The target is an ABM domain-containing protein from Botryosphaeriaceae.

Target sequence: MSGVTVIAVITPKAEHKAVALEGFSRLAAEVEKNEPDCTVFRIHETEEGEFVIFQQYKTKAAWEAHQNSEYSKKARASSEAAGGLAKEPSVKVFSSTGTAGFGPR

Starting nanobody binder, numbered sequentially along its chain: QVQLVESGGGLVQAGGSLRLSCGASGTSEPFDVMGWYRQASGKQRELVASILSDGETFYADSVKGRFTISRDNAKNTVYLQMNSLKPEDTAVYYCKAANFEPPDWLSYWGQGTQVTVSS

Computed backbone of the complex, before any changes:
Amino acid sequence: MSGVTVIAVITPKAEHKAVALEGFSRLAAEVEKNEPDCTVFRIHETEEGEFVIFQQYKTKAAWEAHQNSEYSKKARASSEAAGGLAKEPSVKVFSSTGTAGFGPR
Amino acid sequence: QVQLVESGGGLVQAGGSLRLSCGASGTSEPFDVMGWYRQASGKQRELVASILSDGETFYADSVKGRFTISRDNAKNTVYLQMNSLKPEDTAVYYCKAANFEPPDWLSYWGQGTQVTVSS
Repeated sequence: MSGVTVIAVITPKAEHKAVALEGFSRLAAEVEKNEPDCTVFRIHETEEGEFVIFQQYKTKAAWEAHQNSEYSKKARASSEAAGGLAKEPSVKVFSSTGTAGFGPR
Repeated sequence: QVQLVESGGGLVQAGGSLRLSCGASGTSEPFDVMGWYRQASGKQRELVASILSDGETFYADSVKGRFTISRDNAKNTVYLQMNSLKPEDTAVYYCKAANFEPPDWLSYWGQGTQVTVSS
């Protein structure tokens, strides 16, 4: 079973940016507590104000379990229901190309 | 195939009430989010109210205290009780439902129902 890397790009409306980051922080805490097979869950921000959530999972099944968790579903549903996004979320799912590149120093 | 059908629109005098309903077919599972949007002539579609499968609700400021959203998960139906209607509430009201189907978030729209509030 090979690991899965996921990038989610989420663009809140400018007036909702602080609330969105707080929500991502709460989600990250739930993932850290409940999902030992999610090995990386980090929130980044582009210069344009988009949030990029970089995620790594030990297996595809671990990523599927994350997506189906009640707290992840609630986070996504709450964002949709509040109307706080400027753009539709973009999600890319990918694998390592093997030995190309390097890890942390 | 998922279809959303709105009903309950019509003509009402200011101060009156209407109840909108939206039923979903083509799926047996409750949607993660259901809600109502509206579009007045010449304006952009705006969120009116939305409700999560667990019952948590969200309202536009312009309708708080006057409108109540509710849902029946067993019937896959969402309702909008509209009280104290004003002429500015005149619009086509659209039902929206959304569900997470990994990796995608899929949204569906109804055909719209006209609400006209006369002064």

All structures and binding changes here are computed predictions, and none is confirmed by measurement.

Does L52F/F100E hurt or help the binder's binding to the target?

Prediction: It hurts badly. In the starting binder, L52 in CDR2 rests against the target's K74, A77 and S78, and F100 in CDR3 lies against target Q67 and R76. The mutant cannot be placed reliably on the target. A rigid ring at 52 may crowd the helical surface, but the two mutations are not tested separately. The starting binder remains the parent sequence, the best so far and the base for the next design.

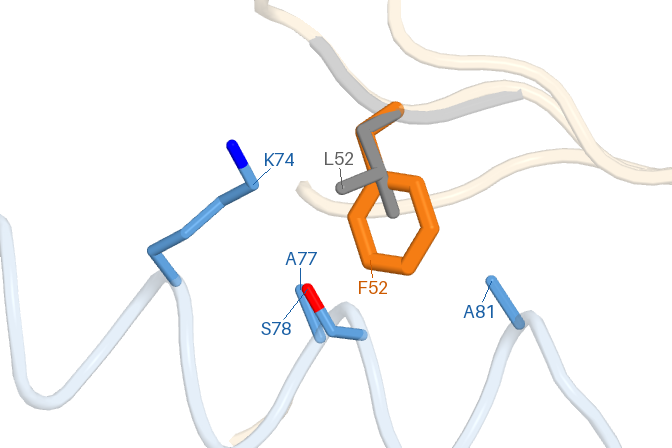
L52F is laid onto the parent's pose near target K74, A77, S78 and A81, with the old side chain gray, the new one orange and target residues blue. Throughout, dashed lines are the polar contacts of just the one model drawn; the description keeps to bonds found in a majority of the models.

What's the binding outcome of F100Y/S107R?

Prediction: An improvement. Binder S107 in CDR3 only grazes target E80, whereas the long, positive arginine forms salt bridges with both E80 and E88. Y100 keeps the contact with target R76 but gives up Q67, as does binder P102, and binder F58 gains target S78. The new charge pairs are a plausible cause, though this design alone cannot show that. Both mutations enter the parent sequence.

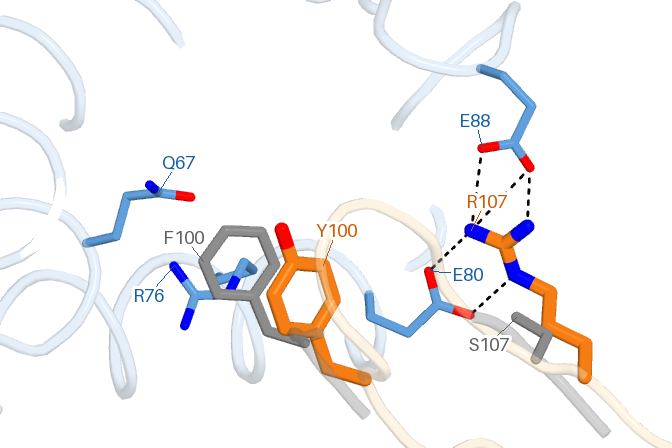
F100Y and S107R are shown with target Q67, R76, E80 and E88.

What's the verdict on Y100F?

Prediction: Neutral, with binding about the same. Either ring lies against target R76, so the tyrosine hydroxyl seems dispensable. Because this reverses one of the previous two mutations at no evident cost, it points to S107R as the source of that gain. The parent sequence keeps Y100.

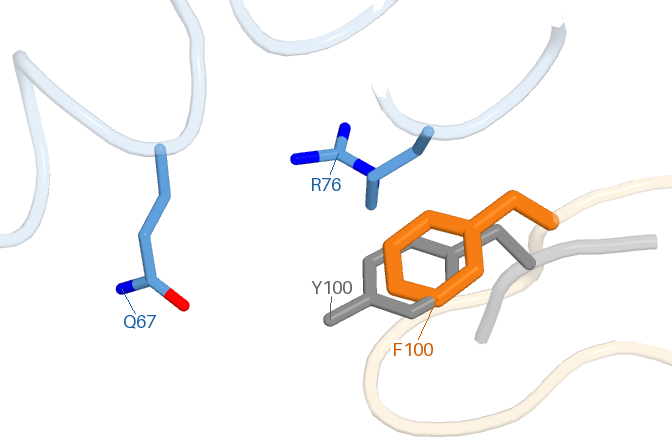
Y100F is shown with target Q67 and R76.

After T57P, does the binder bind the target more or less avidly?

Prediction: More avidly, it seems. Neither threonine nor proline at this CDR2 position makes lasting contact with the target, so contacts do not explain the gain. Proline restricts the backbone and might steady the neighbouring binder residues E56 and F58, which do touch the target. P57 joins the parent sequence.

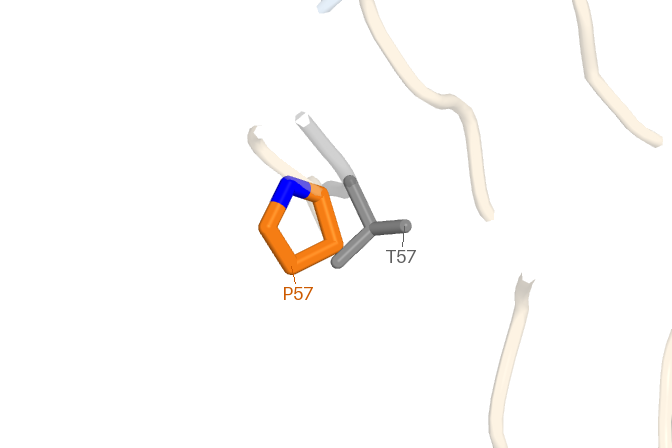
T57P is shown, with no target residue close enough to be drawn.

Would you expect V33Q/S50D/A98I/R107K to improve, impair or maintain binding?

Prediction: It likely impairs binding severely, and no dependable bound arrangement emerges. In the parent, V33 in CDR1 meets target A77, E80 and A81, and S50 in CDR2 hydrogen-bonds to the backbone of A81. In CDR3, A98 brushes target E80 while R107 pairs with E80 and E88. A polar glutamine and a charged aspartate may suit the alanine-rich patch poorly, but no single mutation can be blamed. None is kept.

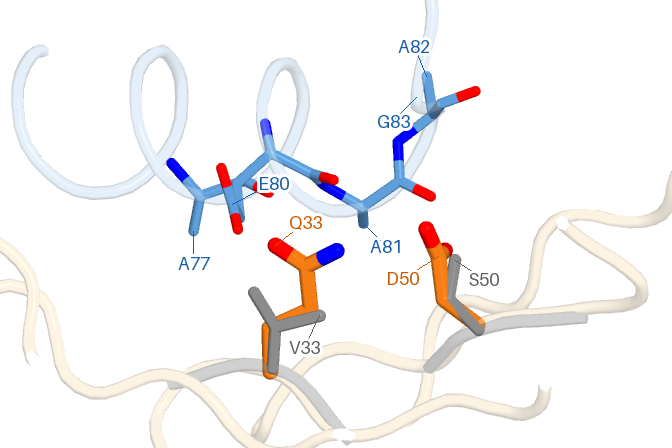
V33Q and S50D are laid onto the parent's pose near target A77, E80, A81, A82 and G83.

Would you keep the P102N/P103L/D104R/L106I design or drop it?

Prediction: Keep it; binding improves. None of these CDR3 positions holds a steady target contact in the parent. Afterwards, L103 reaches target W63, a hydrophobic side chain meeting an aromatic ring, while the other three remain out of contact. Replacing two prolines and reversing a charge could also reshape the loop, so the credit belongs to the set. All four pass into the parent sequence.

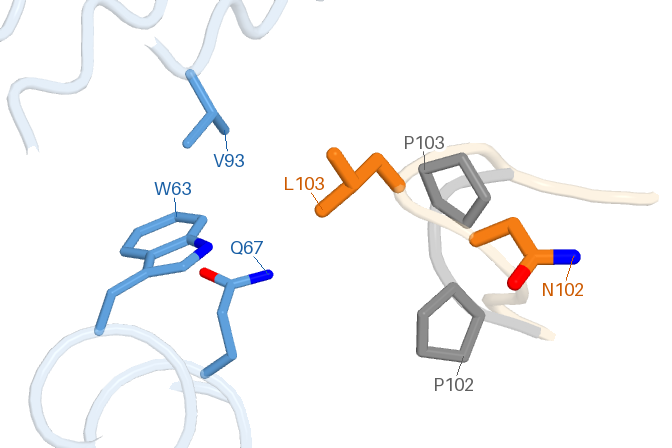
P103L and P102N are shown with target W63, Q67 and V93.

Does Y100D help or hurt binding?

Prediction: Neither. The binder trades a ring lying against target R76 for a salt bridge with the same residue, and its L103 gains contacts with target Q67 and R76. Arginine can partner either an aromatic ring or a carboxylate, and here the two arrangements appear roughly equivalent. Y100 stays.

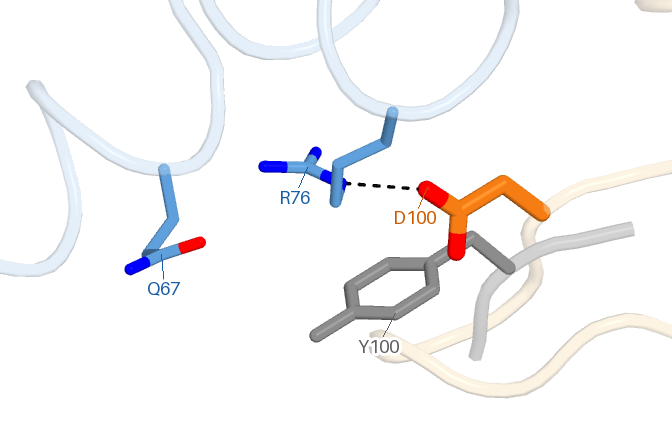
Y100D is shown with target Q67 and R76.

What binding outcome follows from A98I/Y100H?

Prediction: A large reduction. Binder I98 presses against target E80, which alanine only skimmed, and H100 meets target K73 instead of R76. Binder V33 and W105 lose their contacts with E80, and K96 loses its salt bridge to it. New contacts from binder L103 to target Q67 and from R107 to E88 do not compensate. Isoleucine may displace the partners of E80, though the histidine could also contribute. The parent sequence stands.

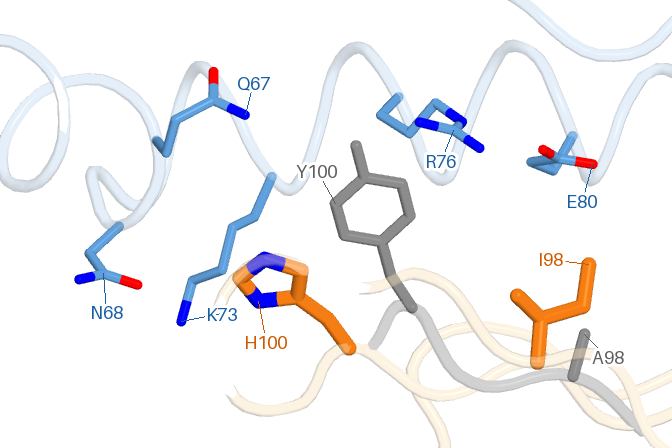
Y100H and A98I are shown with target Q67, N68, K73, R76 and E80.

What's the verdict on V33D/L52M/F58V/W105R?

Prediction: Strongly unfavourable, with much weaker binding and no trustworthy model of the complex. In the parent, these four binder residues cover the target's helical face: V33 meets A77, E80 and A81; L52 meets K74, A77 and S78; F58 meets S78, A81 and A82; and W105 meets R76, A77 and E80. Removing two rings and adding two charges probably disrupts this largely nonpolar cover. The design is discarded.

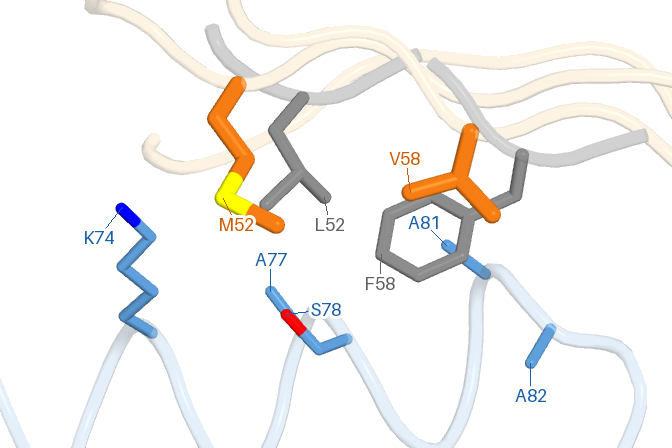
L52M and F58V are laid onto the parent's pose near target K74, A77, S78, A81 and A82.

With L52I/F58L/Y100F/R107T, does the binder bind more or less avidly?

Prediction: Less avidly, it seems. Binder I52 keeps target K74 and A77 but loses S78, L58 retains only A82, and F100 still meets R76. T107 scarcely reaches target E80, and the salt bridges from this position to E80 and E88 disappear. Y100F was neutral alone earlier, so the lost charge pairs and thinner packing are likelier causes. The parent sequence is unchanged.

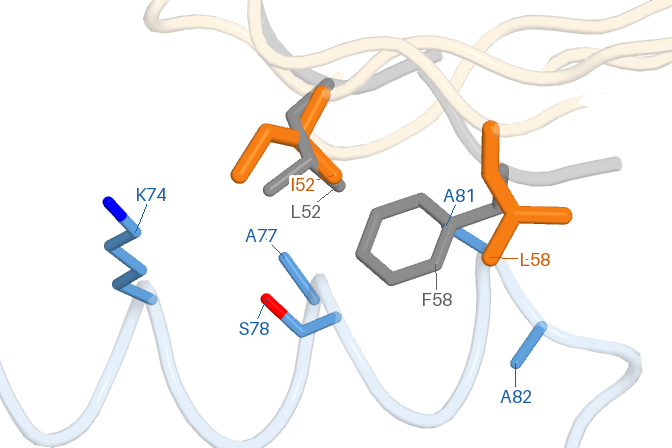
L52I and F58L are shown with target K74, A77, S78, A81 and A82.

Is L52A/E56Y/F58W/Y100P likely to improve, impair or maintain binding?

Prediction: It likely impairs binding greatly, leaving the binder's placement unresolved. The mutations remove the acid that pairs binder E56 with target K74, shorten L52 over target A77, enlarge F58 beside target A81 and A82, and put proline where Y100 meets target R76. Any of these could spoil the fit, and their effects cannot be separated. None is carried forward.

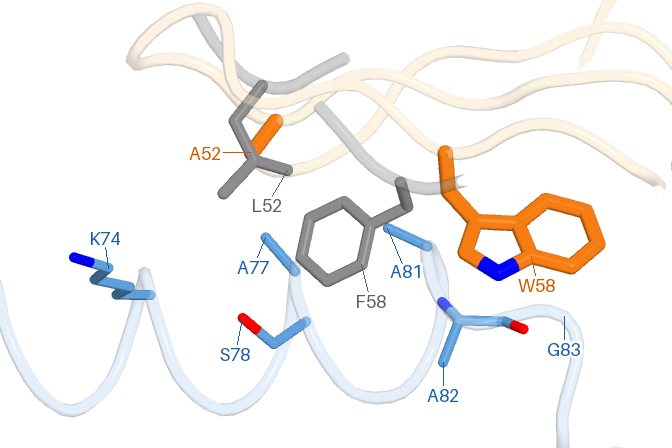
F58W and L52A are laid onto the parent's pose near target K74, A77, S78, A81, A82 and G83.

Would you keep S50Y or drop it?

Prediction: Either way; binding hardly shifts. Binder S50 hydrogen-bonds to the backbone of target A81. Tyrosine loses that bond but lies against S78 and A81, while binder Y37 takes over bonding to the A81 backbone. Binder R107 adds packing against target E80, V33 loses E80 and A81, and framework L47 loses A82. Gains and losses appear to balance, and the parent sequence retains S50.

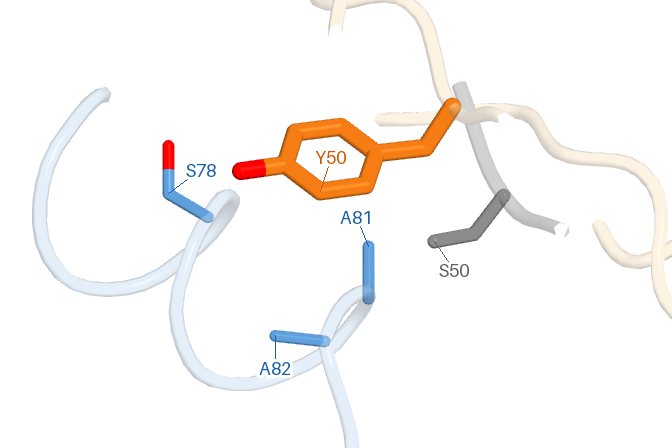
S50Y is shown with target S78, A81 and A82.

Does L103K hurt or help the binder's hold on the target?

Prediction: Neither. Binder L103 sits against target W63, whereas lysine only brushes W63 and Q67. Loosening this contact costs little, which suggests that it is not the sole reason for the earlier gain from the CDR3 set. L103 remains.

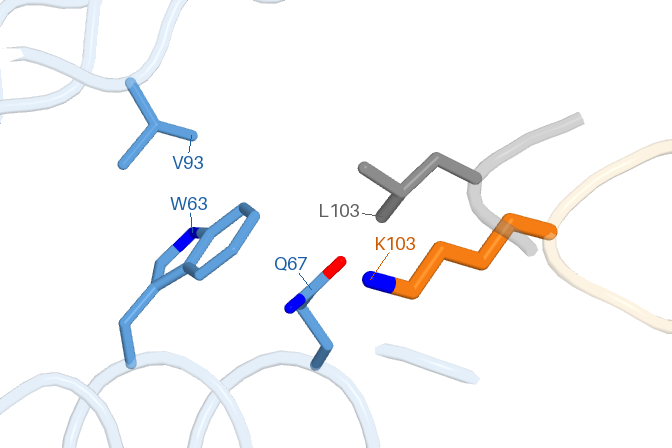
L103K is shown with target W63, Q67 and V93.

What's the binding outcome of L52V?

Prediction: No meaningful shift. The shorter valine keeps target A77 but no longer reaches K74 or S78. Binder D54 gains packing against K74, while binder L47 loses target A82. A smaller aliphatic side chain covering A77 seems sufficient here. The parent sequence keeps L52.

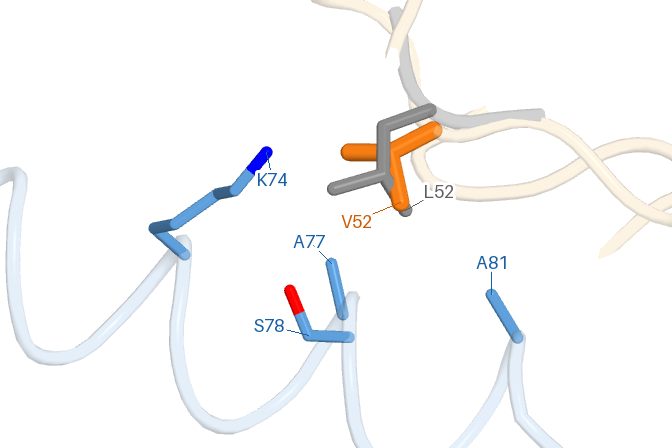
L52V is shown with target K74, A77, S78 and A81.

What's the verdict on F58M/K96H/A98K/W105N?

Prediction: Very unfavourable, with far weaker binding and no convincing docked structure. The binder gives up the F58 ring over target S78, A81 and A82 and the W105 ring over R76, A77 and E80. Histidine, mostly uncharged, is a poor substitute in the salt bridge from K96 to target E80, and lysine at 98 adds bulk nearby. These changes may act together, and all are left behind.

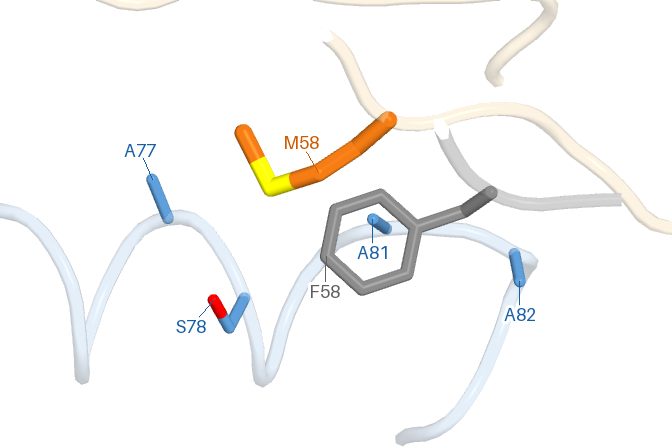
F58M is laid onto the parent's pose near target A77, S78, A81 and A82.

After F58Y/R107K, is binding more or less avid?

Prediction: Apparently neither; binding looks unchanged. Binder Y58 preserves the contacts with target S78, A81 and A82 and adds a hydrogen bond to S78. K107 maintains the salt bridges to target E80 and E88. Elsewhere, binder L103 gains target V91 and L47 loses A82. Retaining both the ring and the positive charge probably explains the tolerance. The parent sequence stays as it is.

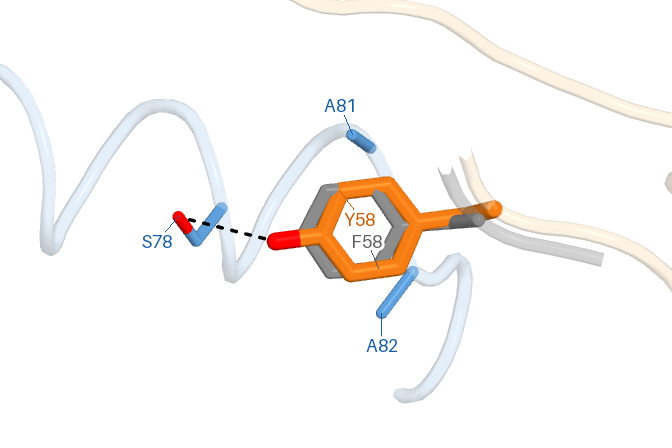
F58Y is shown with target S78, A81 and A82.

Would you estimate that D54A/F58Y/K96A/R107G improves, impairs or maintains binding?

Prediction: It likely impairs binding sharply, and the complex cannot be modelled with confidence. Three mutations remove charges that form salt bridges in the parent: binder D54 to target K74, K96 to E80, and R107 to E80 and E88. F58Y was tolerated in the previous design, so these losses together are the likelier cause. The design is dropped.

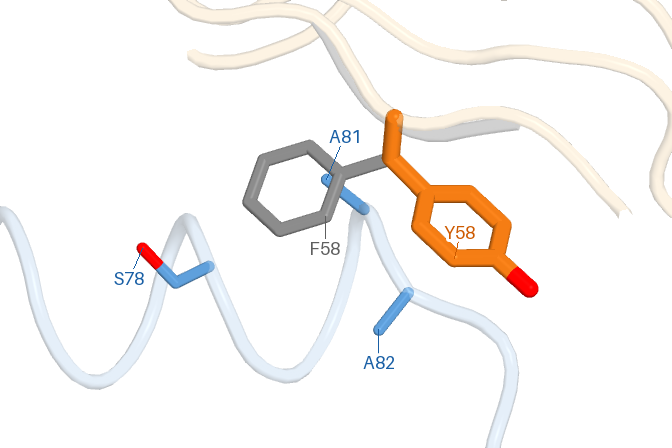
F58Y is laid onto the parent's pose near target S78, A81 and A82.

The best design overall carries T57P/F100Y/P102N/P103L/D104R/L106I/S107R. It is predicted to bind far better than the starting nanobody, and its modelled interface is moderately confident.

Final sequence: QVQLVESGGGLVQAGGSLRLSCGASGTSEPFDVMGWYRQASGKQRELVASILSDGEPFYADSVKGRFTISRDNAKNTVYLQMNSLKPEDTAVYYCKAANYENLRWIRYWGQGTQVTVSS

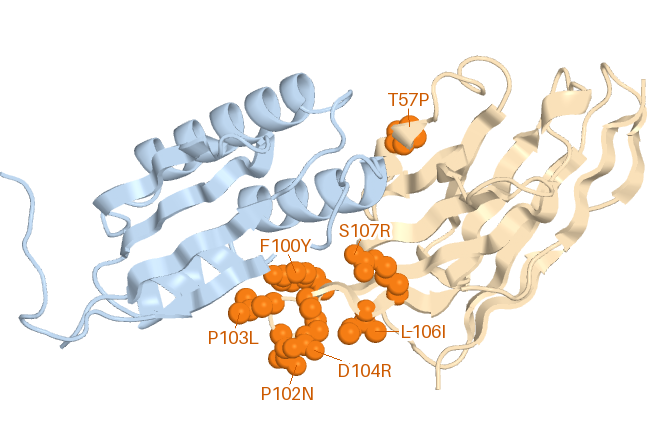
The final complex is shown with the target pale blue, the binder pale orange and the side chains that differ from the start as orange spheres.

For this target, the predictions favor nonpolar cover over its helical A77, A81 and A82, flanked by complementary charges. The binder supplies that cover with V33, L47, leucine or valine at 52, phenylalanine or tyrosine at 58, and W105, while S50 bonds to the target's A81 backbone. Binder D54 and E56 pair with target K74, and binder K96 with target E80. A long, positive side chain at 107, arginine or lysine, bridges target E80 and E88.

The predictions also favor proline at binder position 57 and the N102/L103/R104/I106 loop as a set. Position 100 accepts tyrosine, phenylalanine or aspartate opposite target R76, and 103 accepts leucine or lysine near target W63. They argue against stripping the salt bridges, removing the rings at 58 and 105, putting polar or charged residues at 33, and enlarging A98 beside target E80, although each of these warnings comes from designs with several mutations at once.